Side-chain chemistry at a nanobody interface with a clostridial DUF1659 protein

The site on this DUF1659 domain-containing protein from Clostridium combines a leucine- and alanine-rich helix with neighbouring strands and loops that carry polar groups. A binder has to cover the nonpolar surface without burying those groups unpartnered. All structures were computed, and every effect on binding reflects how a structure prediction model judged the interface, with nothing measured.

Target sequence: MINSTAMKSTLAIKYVAGQDEGGKDILKTQRLGSVKTAATDENMFLVAAALGSLLLNPSVEVRRENENLIVSE

Starting nanobody: QVQLVESGGGLVQAGDSLRLSCAASGLTFSKYLMGWFRQAPGREREFVASIVGSDGFTYGTDSVKGRFAISRDNAKNTMYLQMNSLKPEDTAVYYCAAVLLRRPTPRNAYWGQGTQVTVSS

Backbone model:
């Protein structure tokens, strides 16, 4: 039997870090590791907005990245 | 009115531990995202760890994974950063910050004055 076990979740925040020579946004991604309790997508989105406010770097996209262990039992 | 005061910084050797505290007045932690940031000379301020005051969910950067732990005591309006296995690259001024989670704008964000952590090799 093949099973998949969730090992961690990572909150990935894409934000505007500046502009290039042509005035286009330079985008960077900050990753916040290990959501150890079941955080909702809403809470993660609010956390991303809060961090953007503190760093004055508006977020443009918020993702949850999951890592699973896949094993045969 | 709102005031965040860091303490617990100092000079230590690599491998040592420190515990930073951030005492808050004029706000109720349960309504805020609380966080630790750091800035080394000549570098941009960077995120270290945060905790959501209402539910205690924590988030942390990979560079400190397994070494630093954030916590809070809502009854004392105090947030903590336990820093273990310190490395010279952890040398920085550490700032605590808070932002109202329900309205996360710069006007509802607050910063402490910082506490110096120096880790010698």

Residues are numbered sequentially along each chain, without an antibody numbering scheme. All mutations were in the nanobody, and each mutant was compared with its parent, the best design up to that point.

1. F57->D replaced a CDR2 ring that lay against target A38 and A39. The mutation was predicted to improve binding, and this mutant became the parent. D57 formed a salt bridge with target K36, which probably outweighed the loss of the ring contacts and of a backbone hydrogen bond between binder G60 and target G33.

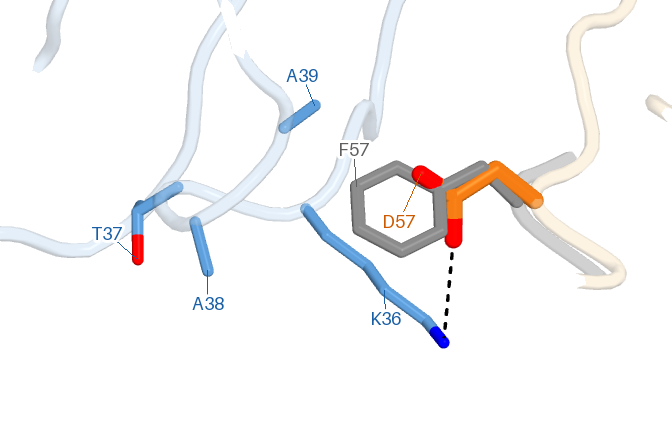
F57->D beside target K36, A38 and A39, with the old side chain gray, the new one orange and the target's residues blue. Each close-up shows one of several predicted models, with close polar atoms joined by dashes; the description keeps to bonds found in a majority of the models.

2. V52->I, S54->N and D57->F in CDR2 accompanied N108->Y in CDR3. V52 had grazed target V47 and D57 had paired with target K36, while the others had no lasting contact. The modelled interaction got weaker. I52 met V47 and binder R103 paired with target E42, but binder P104 left the helix. F57 traded the salt bridge for the alanines, reversing the first gain and plausibly contributing.

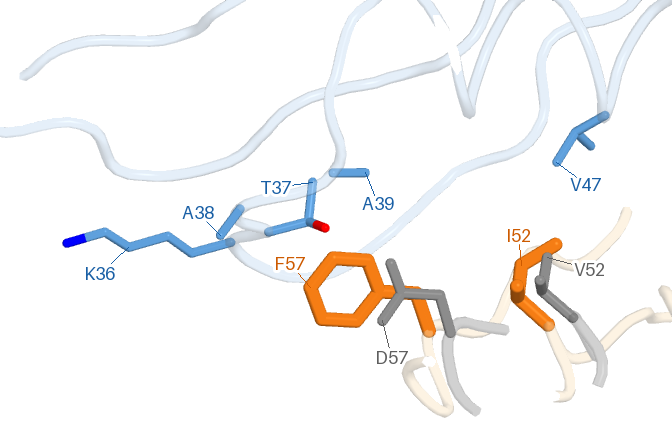
D57->F and V52->I near target K36, A38, A39 and V47.

3. L33->V, D57->Y, Y59->H and T105->D were combined. L33 in CDR1 had covered target V47 and A50, D57 had held K36, Y59 in CDR2 had spanned L11, L32, V35 and V47, and T105 in CDR3 had brushed S53. The set was predicted to be highly damaging. The model could not place the mutant reliably, so no single cause could be identified.

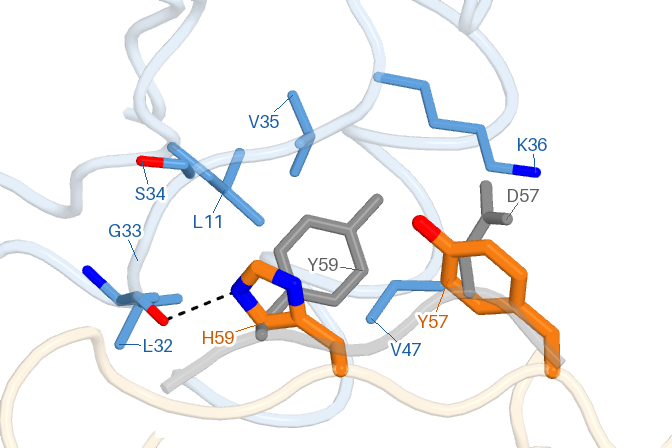
Y59->H and D57->Y near target L11, L32, V35, K36 and V47.

4. Y59->H was paired with P106->G, altering the tyrosine on that nonpolar patch and a CDR3 proline just reaching target S53. Binding was predicted to be impaired. H59 kept target L32 and V47 but lost L11 and V35, and binder P104 lost its hydrogen bond to S53. Either the smaller, more polar ring or a more flexible loop may have been responsible.

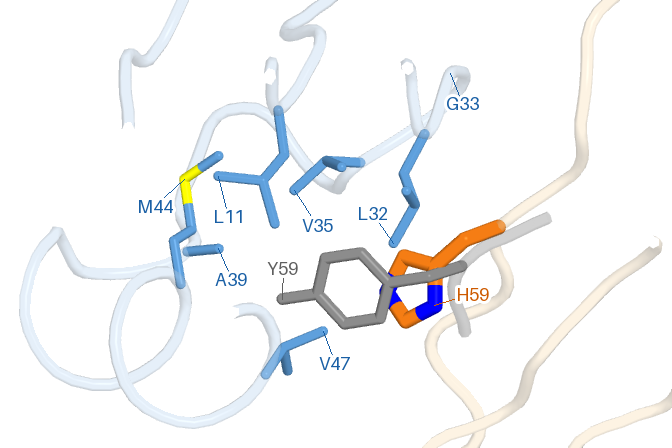
Y59->H among target L11, L32, V35 and V47.

5. D57->K, Y59->H, L101->V and P106->L changed the residues facing, respectively, target K36, the nonpolar patch, L46 and S53. Together they were predicted to be very harmful. No dependable arrangement emerged, although repulsion between the new lysine and target K36 was one possible contributor.

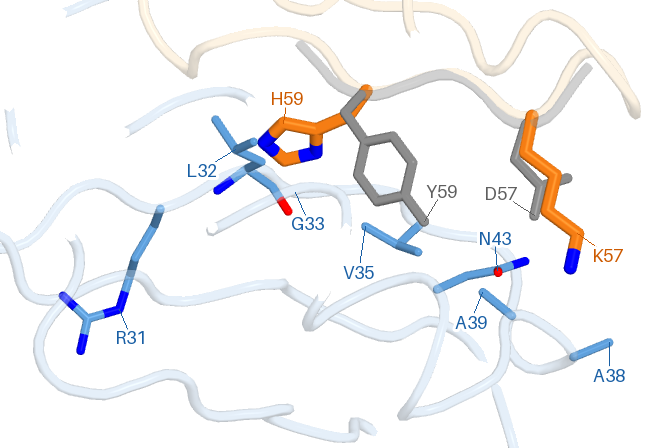
Y59->H and D57->K, laid onto the parent's pose, near target L32, V35, A38 and A39.

6. L33->V and L101->Y replaced a leucine on target V47 and A50 and a CDR3 leucine on target L46. The modelled interaction got stronger, and both mutations were carried forward. V33 kept its partners, while Y101 retained L46 and added a hydrogen bond to target N43. Binder D57 also bonded to N43, and the backbone of binder T58 to that of target V35. These polar links may explain the gain, though neither mutation was isolated.

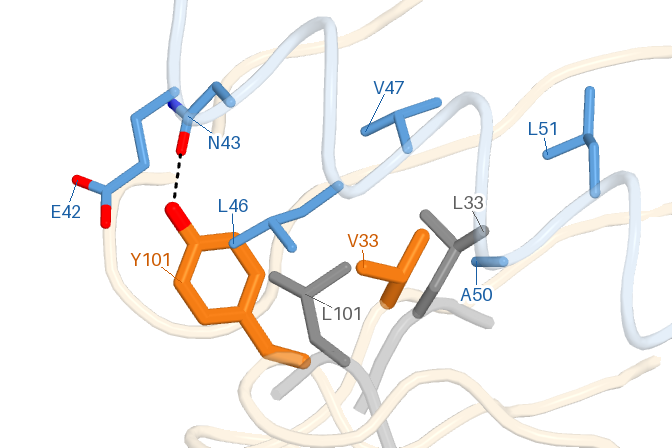
L101->Y and L33->V beside target N43, L46, V47 and A50.

7. V52->G, T58->G, Y59->F and Y110->W came next. V52 had skimmed target N43 and V47, T58 had bonded to V35, Y59 had covered the patch around L32, and Y110 in CDR3 had grazed L54. The mutations were predicted to impair binding severely. The complex could not be modelled with confidence; the glycines may have loosened CDR2, but no contacts were available to support this.

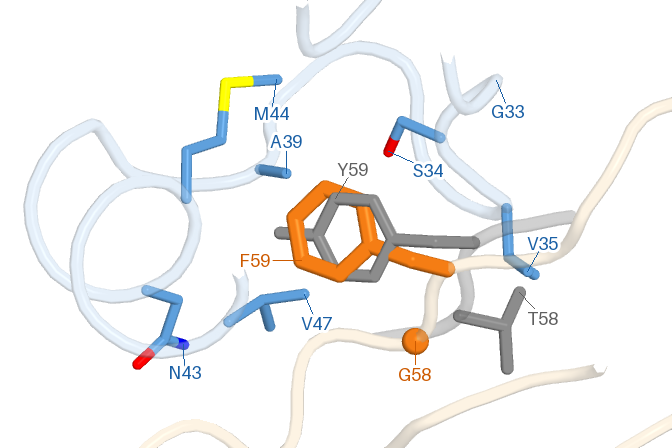
Y59->F and T58->G near target S34, V35, M44 and V47.

8. V33->F, V52->M, G56->P and D57->Q were introduced together. V33 had rested on target V47 and A50, V52 had skimmed N43 and V47, G56 had lacked a partner, and D57 had bonded to N43. The combination was predicted to be advantageous and gave the new parent. F33 additionally reached target L51 and L54, and M52 lay along N43, L46 and V47. Q57 met V35 and A39 and hydrogen-bonded to the K36 backbone, while P56 stayed clear of the target. Fuller coverage of the helix probably helped, but the credit could not be divided.

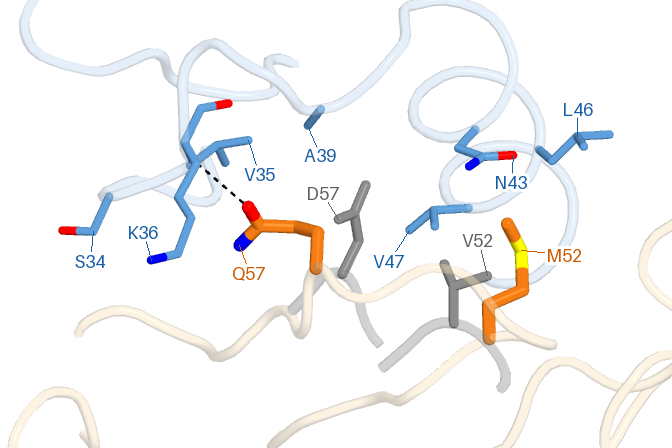
D57->Q and V52->M beside target V35, K36, A39, N43, L46 and V47.

9. A97->K altered a small CDR3 residue sitting against target L54. The modelled interaction got much weaker. No trustworthy complex was obtained, probably because a long, charged side chain could not fit a tight, nonpolar space.

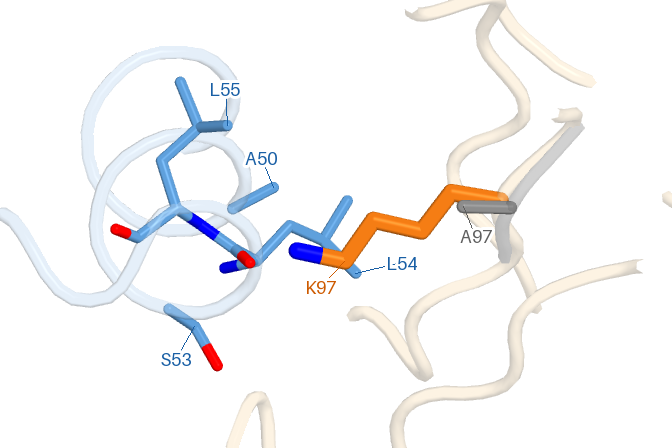
A97->K, laid onto the parent's pose, near target A50, S53, L54 and L55.

10. Y59->Q and Y101->L removed the ring spanning target L11, L32, V35 and V47 and the ring on target L46. This was predicted to be strongly damaging. Q59 kept only V47, L101 scarcely reached L46, and binder Q57 lost target V35 and K36. Uncovering the nonpolar patch was a likely cause, although both mutations cost contact.

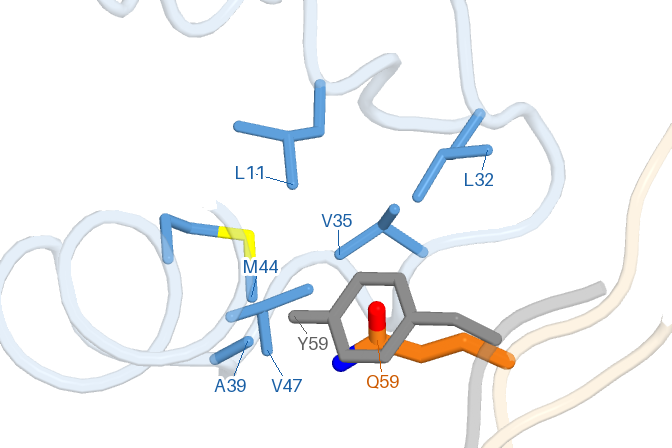
Y59->Q among target L11, L32, V35 and V47.

11. D55->N neutralized a CDR2 aspartate lying against target N43. The mutation was predicted to be harmful. N55 held no lasting contact, and binder Q57 moved from target V35 and K36 to N43, which binder Y59 now hydrogen-bonded. The aspartate may have helped to position the loop, though the contacts did not show how.

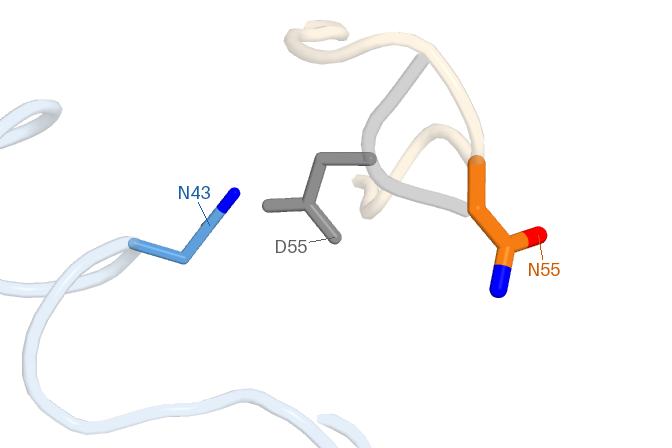
D55->N beside target N43.

12. F33->L, M52->V, Q57->F and Y101->L restored starting residues. F33, M52 and Y101 had covered the target helix, and Q57 had engaged the loop around target K36. Predicted binding fell sharply. L33 missed target L51 and L54, V52 missed N43 and L46, and F57 touched K36, A38 and A39 without the hydrogen bond. L101 still met L46, but the other losses probably added up.

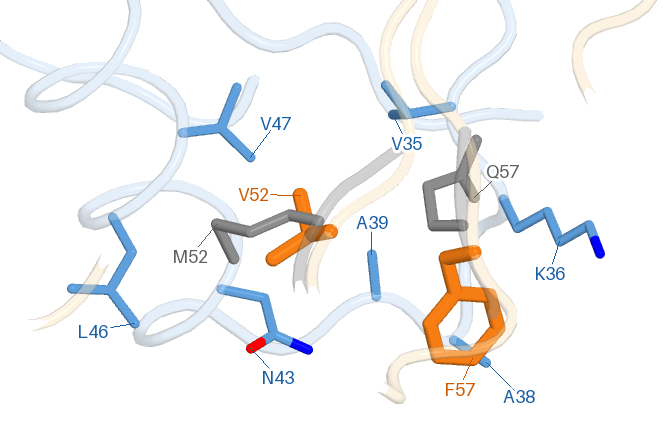
Q57->F and M52->V near target K36, A38, A39, N43, L46 and V47.

13. F33->L and Y101->L replaced just the rings on target V47, A50, L51 and L54 and on target L46. The modelled interaction got weaker. L33 again fell short of L51 and L54, and L101 only brushed L46. The decline was smaller than in mutant 12, suggesting that M52, Q57 or both also mattered.

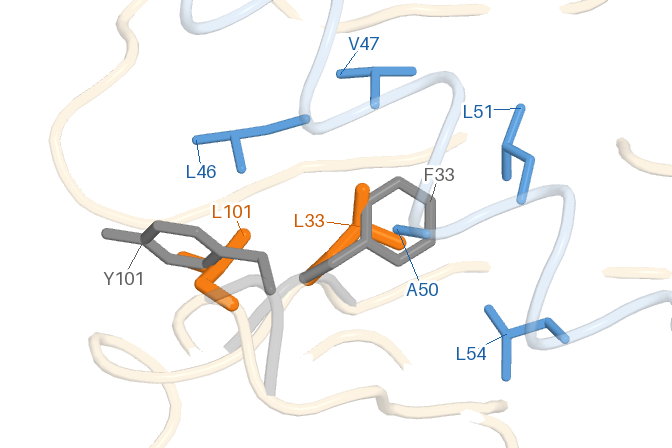
F33->L and Y101->L along target L46, V47, A50, L51 and L54.

14. F33->L, M52->I, Q57->F and N108->Y changed two helix contacts, the partner of the target K36 backbone and a residue with no lasting contact. The set was predicted to impair binding greatly. L33 lost target L51 and L54, I52 kept only V47, F57 could not supply the hydrogen bond, and Y108 found no partner. Keeping binder Y101 apparently did not compensate.

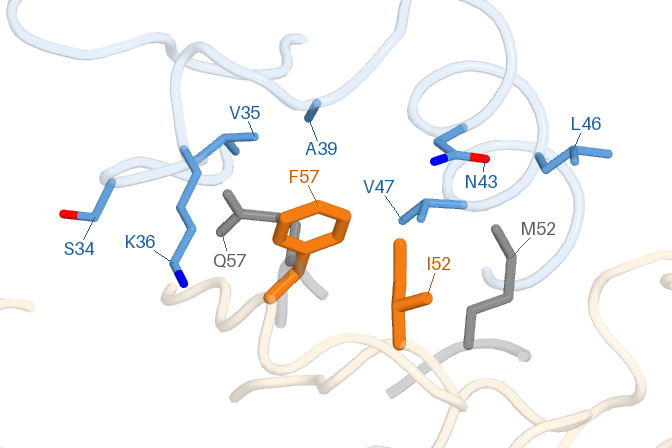
Q57->F and M52->I near target V35, K36, A39, N43, L46 and V47.

15. F33->L accompanied P106->F, exchanging the ring on the target helix and a proline at the edge of target S53 and L56. The pair was predicted to be severely damaging, and the binder's position became uncertain. Since other L33 mutants still docked, bulk at 106 or loss of the proline's rigidity was a plausible cause.

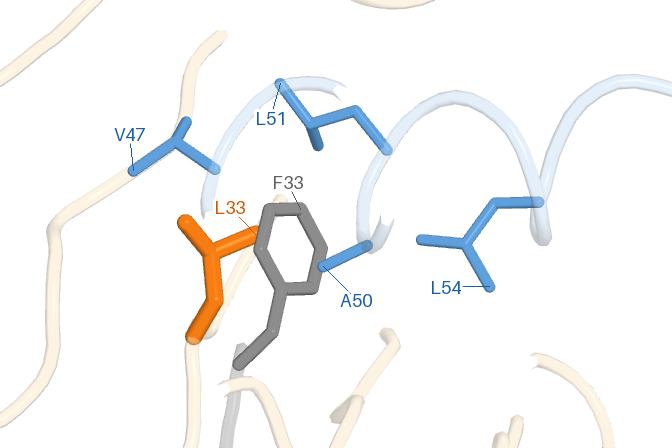
F33->L beside target V47, A50, L51 and L54.

16. F33->L and M52->I, both on the helix, were joined by P104->I and T105->S in CDR3. P104 had touched target A49 and bonded through its backbone to S53, which T105 grazed. The modelled interaction became far weaker. I104 reached target L46, A49 and A50 but lost the bond, and S105 changed little. L33 and I52 covered less helix, and binder Y59 left target L32. The added nonpolar contact at 104 seemingly could not offset these losses.

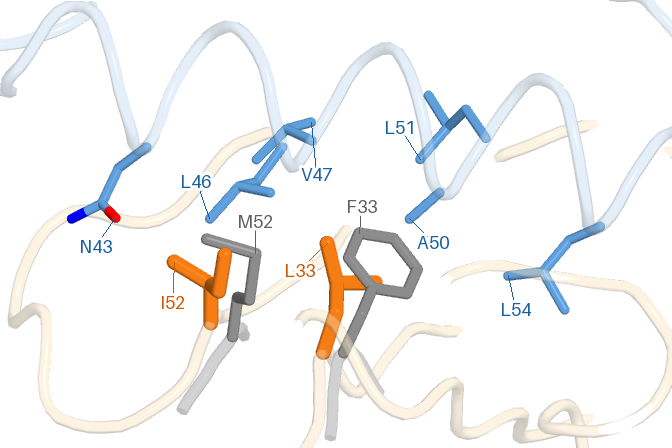
F33->L and M52->I along target N43, L46, V47, A50, L51 and L54.

17. M52->W replaced the flexible chain lying along target N43, L46 and V47. It was predicted to be very harmful. W52 kept N43 and V47 but lost L46, and binder D55 left N43. The rigid indole probably fitted poorly where methionine could bend, suggesting that shape mattered more than bulk.

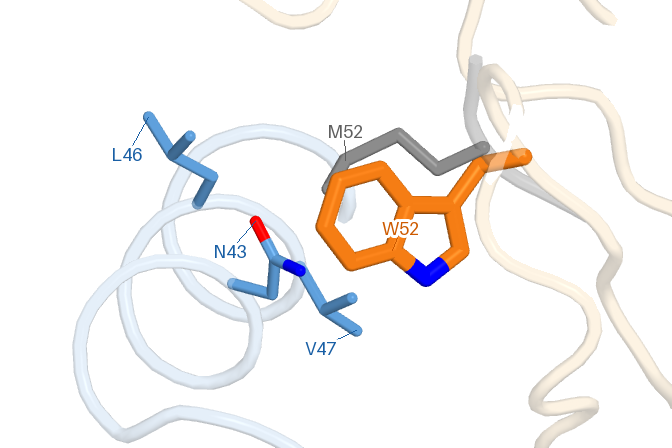
M52->W beside target N43, L46 and V47.

Mutant 8 was the best design overall, carrying L33->F, V52->M, G56->P, F57->Q and L101->Y relative to the start. Its interface was modelled with confidence, and its predicted binding was far better than that of the starting nanobody.

Final sequence: QVQLVESGGGLVQAGDSLRLSCAASGLTFSKYFMGWFRQAPGREREFVASIMGSDPQTYGTDSVKGRFAISRDNAKNTMYLQMNSLKPEDTAVYYCAAVLYRRPTPRNAYWGQGTQVTVSS

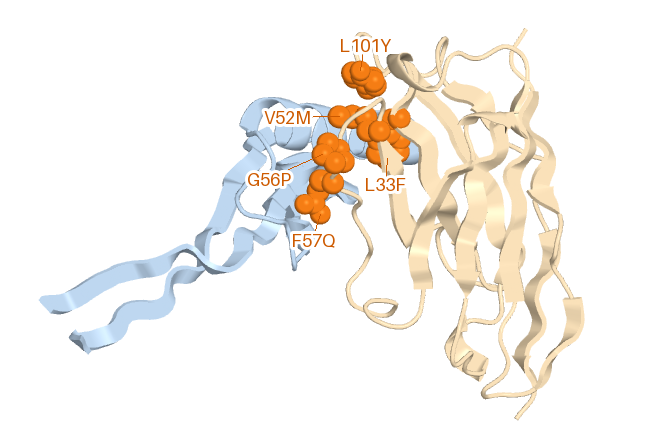
The final complex, with the target pale blue, the binder pale orange and side chains that differ from the start as orange spheres.

The predictions favored broad nonpolar coverage of the target helix from L46 to L55. The binder supplied this with aromatic rings at 33 and 101, a flexible methionine at 52 and a small residue at 97, supported by the unmutated F37, F47, V99 and W111. Binder Y59 covered the adjoining patch of target L11, L32, V35 and V47, and every mutant that replaced it fared worse, though always alongside other mutations. At the rim, the favored design placed a polar side chain at 57 toward target K36, aspartate at 55 against N43, R102 in a salt bridge with E42, and the P104 backbone on S53. The clearest changes to avoid were lysine at 97, tryptophan at 52 and asparagine at 55, each predicted to be harmful alone. The predictions also disfavored phenylalanine at 57 and, less conclusively, leucine at 33 and replacement of the CDR3 prolines.